A glutamine on a helix of the DUF3316 domain-containing protein from Moritella sits at the heart of this binding site, with glutamates, a lysine and exposed leucines around it. The binder is a nanobody. Every structure and outcome here is a computer prediction of binding, and none has been measured.

Target: MKTLILVTALTLSFQSLASPVREISSNTEIYIGITESRAEAYEQGVNTLQQLKLLTGNQAYKKLNLVNVSTVRNSVRVNDGRVYVDEFADADGSLKYQAKVKLSYSYKESGSNR

Starting nanobody: QVQLVESGGGMVQPGGSLRLSCAASGFKFSYYLMSWVRRAPGKGPEWVSYILSDGDTTIYADSVKGRFTISRDNAKNTLYLQMNSLKPEDTALYYCARLAPKGGRRFYYWGQGTQVTVSS

In silico complex, binder last:
Amino acid sequence: MKTLILVTALTLSFQSLASPVREISSNTEIYIGITESRAEAYEQGVNTLQQLKLLTGNQAYKKLNLVNVSTVRNSVRVNDGRVYVDEFADADGSLKYQAKVKLSYSYKESGSNR
Amino acid sequence: QVQLVESGGGMVQPGGSLRLSCAASGFKFSYYLMSWVRRAPGKGPEWVSYILSDGDTTIYADSVKGRFTISRDNAKNTLYLQMNSLKPEDTALYYCARLAPKGGRRFYYWGQGTQVTVSS
């Protein structure tokens, strides 16, 4: 029955056009407190990164502040990251250091499958 | 040098409560994830709970969820475990542990432990 074959092919095409789930990768930066030494800034930054890498699901979603992202919350995963330390001087000439974590994460897009 | 000193253990009846404390010194306490681990008689170490350095992000073993609450005071360098609705299965030596991120080992430094005994 050619009409039945055509309906089956149209159904498969329609399902392809309505892809239900998509996985997204993105990056973010997390700034950490200012310290008096470069070594201390790296220590704090590395410990922060290691703690972030333990998080999955809703805890990762919350910690990364993804409230404005269309996300399946239990799908959030922390992938990779690096610690950077910026050096700057205050007005009195003293050097200060600020660690930041540049982090990659992934999630499944919500709303694509309700 | 890293020191962790647990206290607050004791003997309680089933359904009772205890609050454990851990005094930390020799490191930047506020930088580190802290953990409670327990060892029941004749058993190996069992992870109980983590708390991240932010003091807000907590993770629990299924066996203690809803009954135990981990907390920390970074100004006092102190870790806490509030234990409610205690059961005989909670009988163990409880250790405060600092998890070492680089070593890959879950329990890098720990104290001598504090005994918790739950019996009728």

Numbering runs sequentially along each chain, with no antibody scheme, making that glutamine Q51. Each mutant is compared with the parent sequence, the best design so far, and its changes carry forward only if it ranks higher.

## Mutant 1: P101->V

The nanobody's P101, in CDR3, rests against target Q50. With valine there, the modelled interface is essentially unchanged. V101 makes the same contact, so the proline ring seems dispensable.

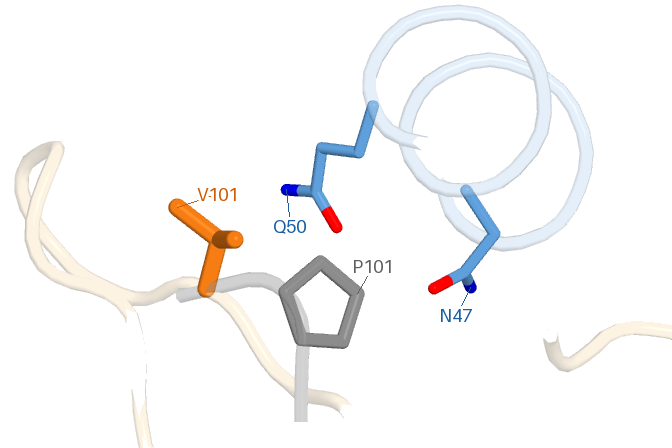
P101->V beside target N47 and Q50, with the old side chain gray, the new one orange and target residues blue. The close-ups each come from a single predicted structure, whose polar contacts are dashed; the description keeps to bonds found in a majority of the models.

## Mutant 2: Y31->P/S53->T/I59->P

CDR1's Y31 lies across target E40, E43 and Q44, hydrogen bonding to E40 and, through its backbone, Q51. In CDR2, S53 hydrogen bonds to target Q51 and I59 touches Q59. The modelled interface deteriorates sharply. No reliable pose emerges; the prolines may distort the backbone, though no single change can be blamed.

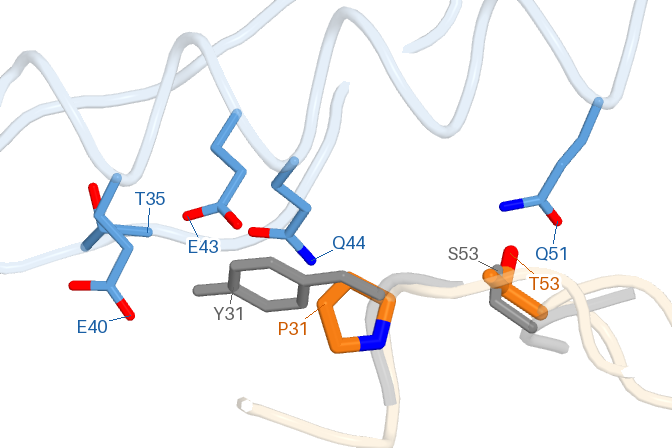
Y31->P and S53->T, laid onto the parent's pose, near target E40, E43, Q44 and Q51.

## Mutant 3: Y31->F

This change removes the hydroxyl from Y31, the hydrogen bond partner of target E40. The mutant is expected to be a stronger binder and becomes the parent sequence. The pose shifts and that bond goes, but the ring contacts and backbone bond to Q51 remain. Perhaps phenylalanine sits better on the carbon stretches of the target's polar side chains.

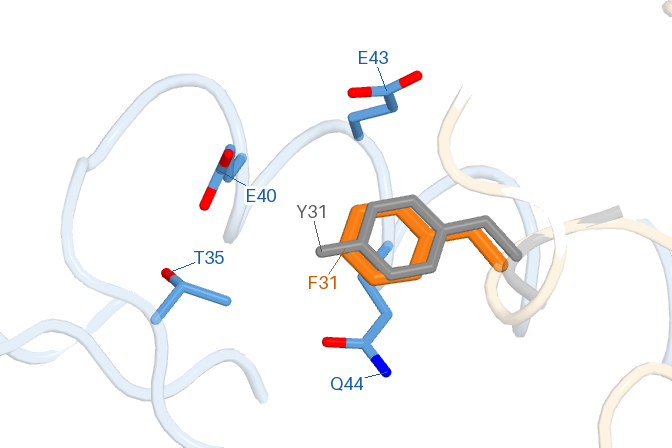
Y31->F with target E40, E43 and Q44.

## Mutant 4: L52->N/S53->Q/P101->S

In CDR2, L52 leans on target Q51 and L55 while S53 bonds to Q51; CDR3's P101 meets Q50. A much weaker binder is expected. It cannot be placed with confidence, so contacts offer no explanation, though disruption around Q51 is plausible.

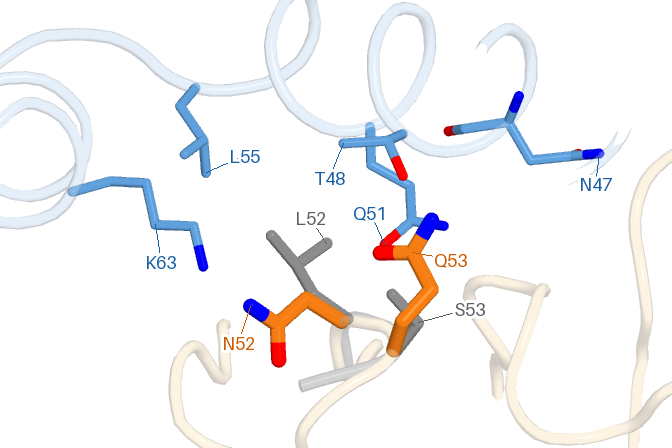
L52->N and S53->Q, laid onto the parent's pose, near target N47, Q51 and L55.

## Mutant 5: L33->T

L33 in CDR1 presses against target Q51. With threonine, the modelled interface deteriorates. T33 only grazes Q51 and L54, probably because it is too short and polar to replace the leucine.

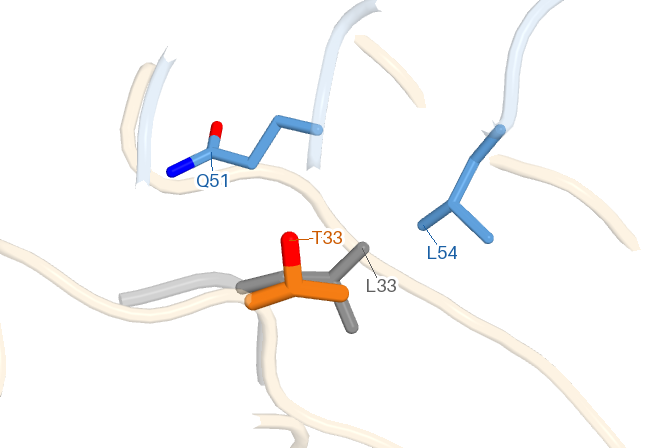
L33->T with target Q51 and L54.

## Mutant 6: L52->F

An aromatic ring replaces the CDR2 leucine that covers target Q51 and L55. Predicted binding stays about level, so leucine remains. F52 keeps both contacts in a shifted pose, and the nanobody's Y50 now meets target L54. Extra hydrophobic bulk appears tolerated without adding much.

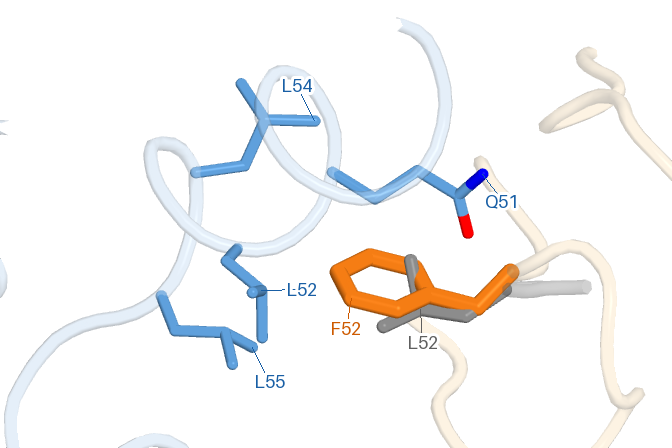
The nanobody's L52->F near target Q51, L54 and L55.

## Mutant 7: P101->S

The proline against target Q50 becomes serine, this time alone. The modelled interface holds steady. S101 hydrogen bonds to Q50, apparently an even trade, which points to the CDR2 changes as the likelier trouble in mutant 4.

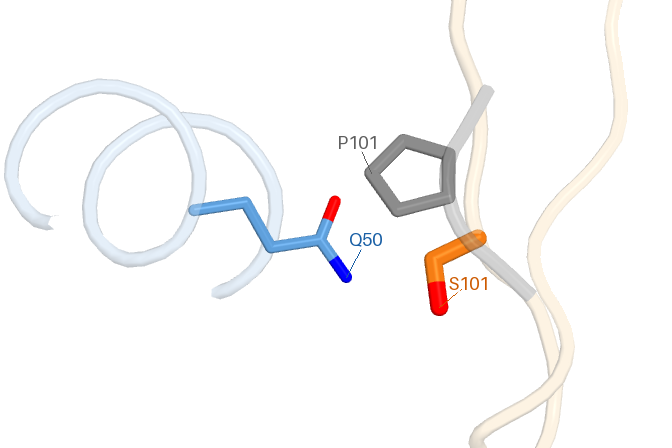
P101->S beside target Q50.

## Mutant 8: P101->L

Leucine puts a larger side chain where proline meets target Q50. The mutant is expected to be neither stronger nor weaker. The pose shifts, and L101 lies against Q50 while adding a backbone hydrogen bond to it. This position seems to accept varied chemistry.

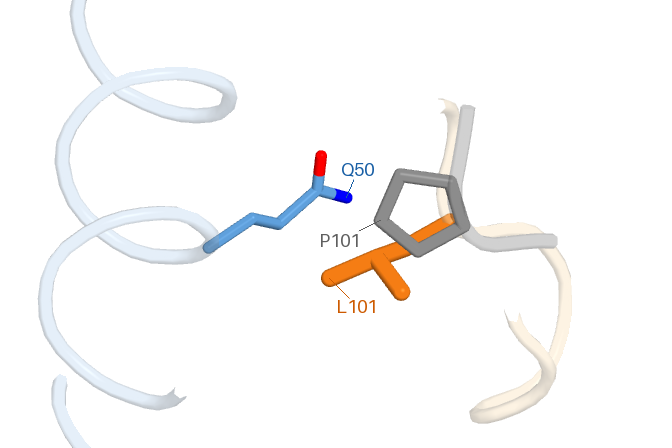
P101->L beside target Q50, with the parent laid onto the new pose.

## Mutant 9: L99->I

CDR3's L99, which has no lasting contact with the target, becomes its isomer isoleucine. This makes little difference to the modelled interface's quality. Although the pose moves, I99 also stays unengaged, which may be why.

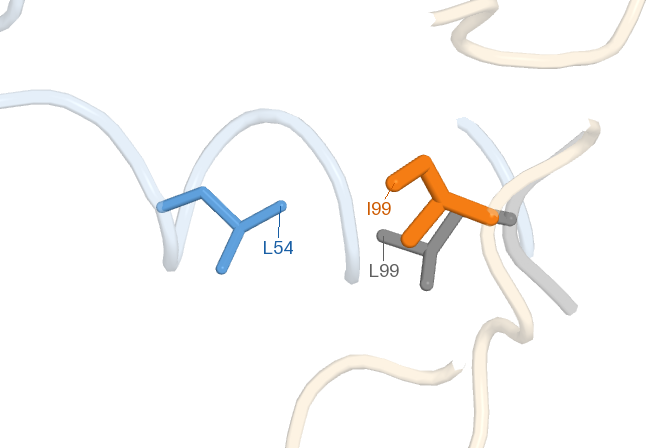
L99->I with target L54.

## Mutant 10: Y32->S

Y32 in CDR1 hydrogen bonds to target E43 and lies against E43 and N47. The serine version is expected to be a weaker binder. S32 merely brushes N47 and Q51, presumably lacking tyrosine's reach, and a new contact between the nanobody's F31 and target N47 does not compensate.

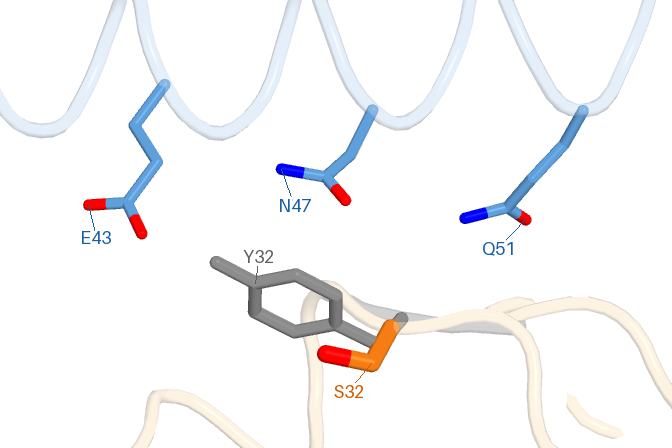
Y32->S with target E43, N47 and Q51.

## Mutant 11: L33->D

Aspartate brings a negative charge to where L33 touches target Q51. The modelled interface deteriorates severely, leaving no trustworthy pose. Burying a charge is costly, and together with the threonine result this suggests the position needs a hydrophobic side chain.

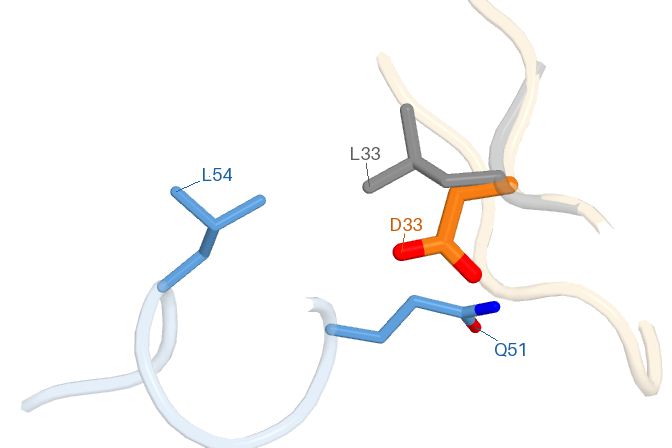
L33->D, laid onto the parent's pose, near target Q51 and L54.

## Mutant 12: K28->N/I59->N/P101->N

Each CDR receives an asparagine. In the parent, K28 forms a salt bridge with target E40, I59 now only skims L55 and Q59, and P101 contacts Q50. The modelled interface improves, and all three changes enter the parent sequence.

N28 hydrogen bonds to target E43, N59 has no stable contact, and N101 scarcely reaches Q50. The nanobody's T57 settles against Q59, while its L52 loses touch with L55. The new bond may help, but no change is tested alone.

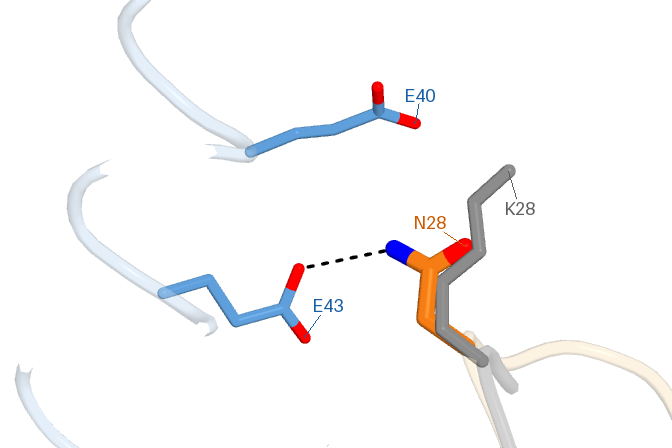
K28->N with target E40 and E43.

## Mutant 13: F31->I/D54->S/N101->T

F31 covers target E40, E43 and Q44, CDR2's D54 forms a salt bridge with K63, and N101 grazes Q50. This combination is expected to be a far weaker binder.

I31 loses E40, S54 hydrogen bonds to K63, and T101 stays marginal. The nanobody's N28 also loses its bond to E43, although its D56 pairs with K63 and its L52 regains L55. Losing the ring or the original salt bridge could be responsible; their effects cannot be separated.

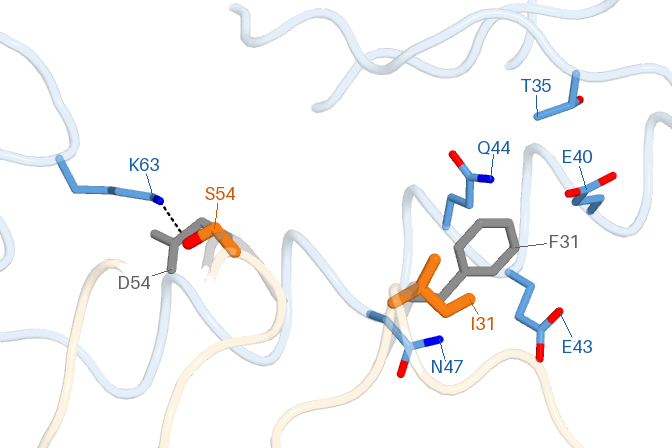
F31->I and D54->S with target E40, E43, Q44 and K63.

## Mutant 14: Y32->N

Asparagine replaces the tyrosine that bonds to target E43 and rests on N47. The result is a large deterioration in the modelled interface. N32 hardly reaches N47 and Q51, and the nanobody's N28 and F31 both lose E43. New contacts from F31 to target I32 and from R98 to target E43 fall short, suggesting that tyrosine helps seat the whole loop.

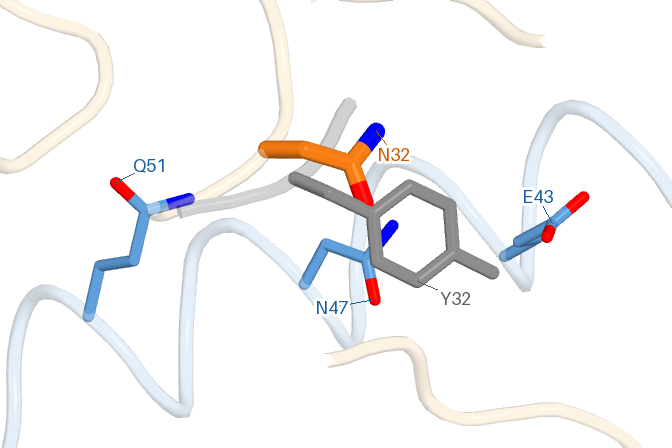
Y32->N with target E43, N47 and Q51.

## Mutant 15: L52->S

The nanobody's L52, still against target Q51, shrinks to serine. Expected binding is much weaker. S52 makes only glancing contact with Q51. Since phenylalanine is tolerated here, the position probably needs hydrophobic bulk.

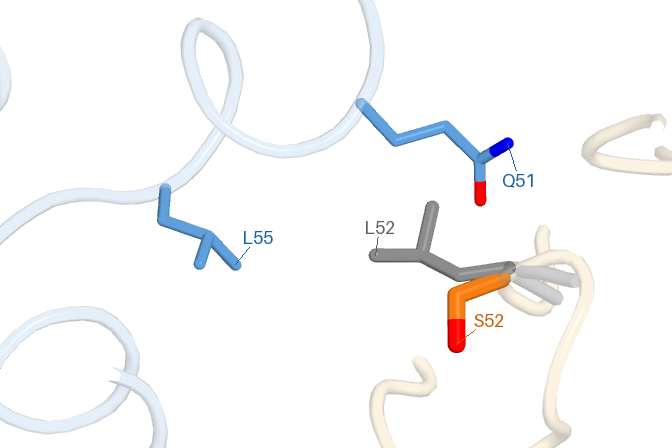
L52->S with target Q51 and L55.

## Mutant 16: Y108->D

Y108 in CDR3 has no persistent target contact. With aspartate there, the modelled interface improves, and the change is kept. D108 does not engage the target either, but the nanobody's L52 regains target L55 and its R105 meets target L54. The effect may be indirect, through the shape of CDR3.

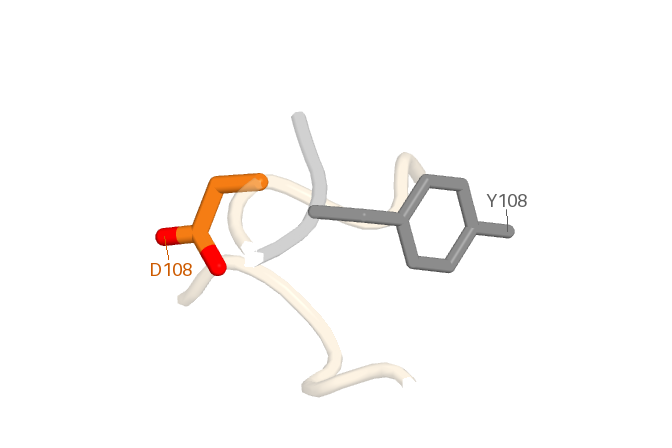
Y108->D, with no target residue close enough to draw.

## What this target wants

Mutant 16 is the best design overall. It carries K28->N/Y31->F/I59->N/P101->N/Y108->D and is expected to be a much stronger binder than the start, with a confidently predicted interface.

Final nanobody: QVQLVESGGGMVQPGGSLRLSCAASGFNFSFYLMSWVRRAPGKGPEWVSYILSDGDTTNYADSVKGRFTISRDNAKNTLYLQMNSLKPEDTALYYCARLANKGGRRFDYWGQGTQVTVSS

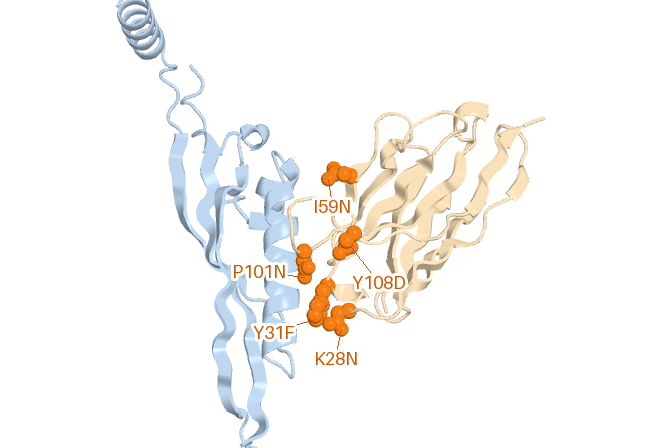
The final complex, with the target pale blue, the nanobody pale orange and side chains that differ from the start as orange spheres.

The predictions favor surrounding target Q51 with hydrophobic side chains, namely leucine at nanobody position 33 and leucine or phenylalanine at 52, while S53 and the backbone of F31 hydrogen bond to it. Along the helix from target E40 to N47, they favor aromatic rings: phenylalanine at nanobody position 31 and a tyrosine at 32 that reaches E43.

Polar contacts complete the final model, though none is tested in isolation. The nanobody's N28 bonds to target E43, D54 to K63, N59 and the T58 backbone to Q59, and R105 to the backbone of K53. Nanobody position 101 is permissive, 99 accepts isoleucine, and 108 does better as aspartate than tyrosine.

Above all, the predictions argue against short polar side chains at nanobody positions 32, 33 and 52, and against a negative charge at 33. Polar as this site is, its centre appears to prefer being covered by rings and leucines.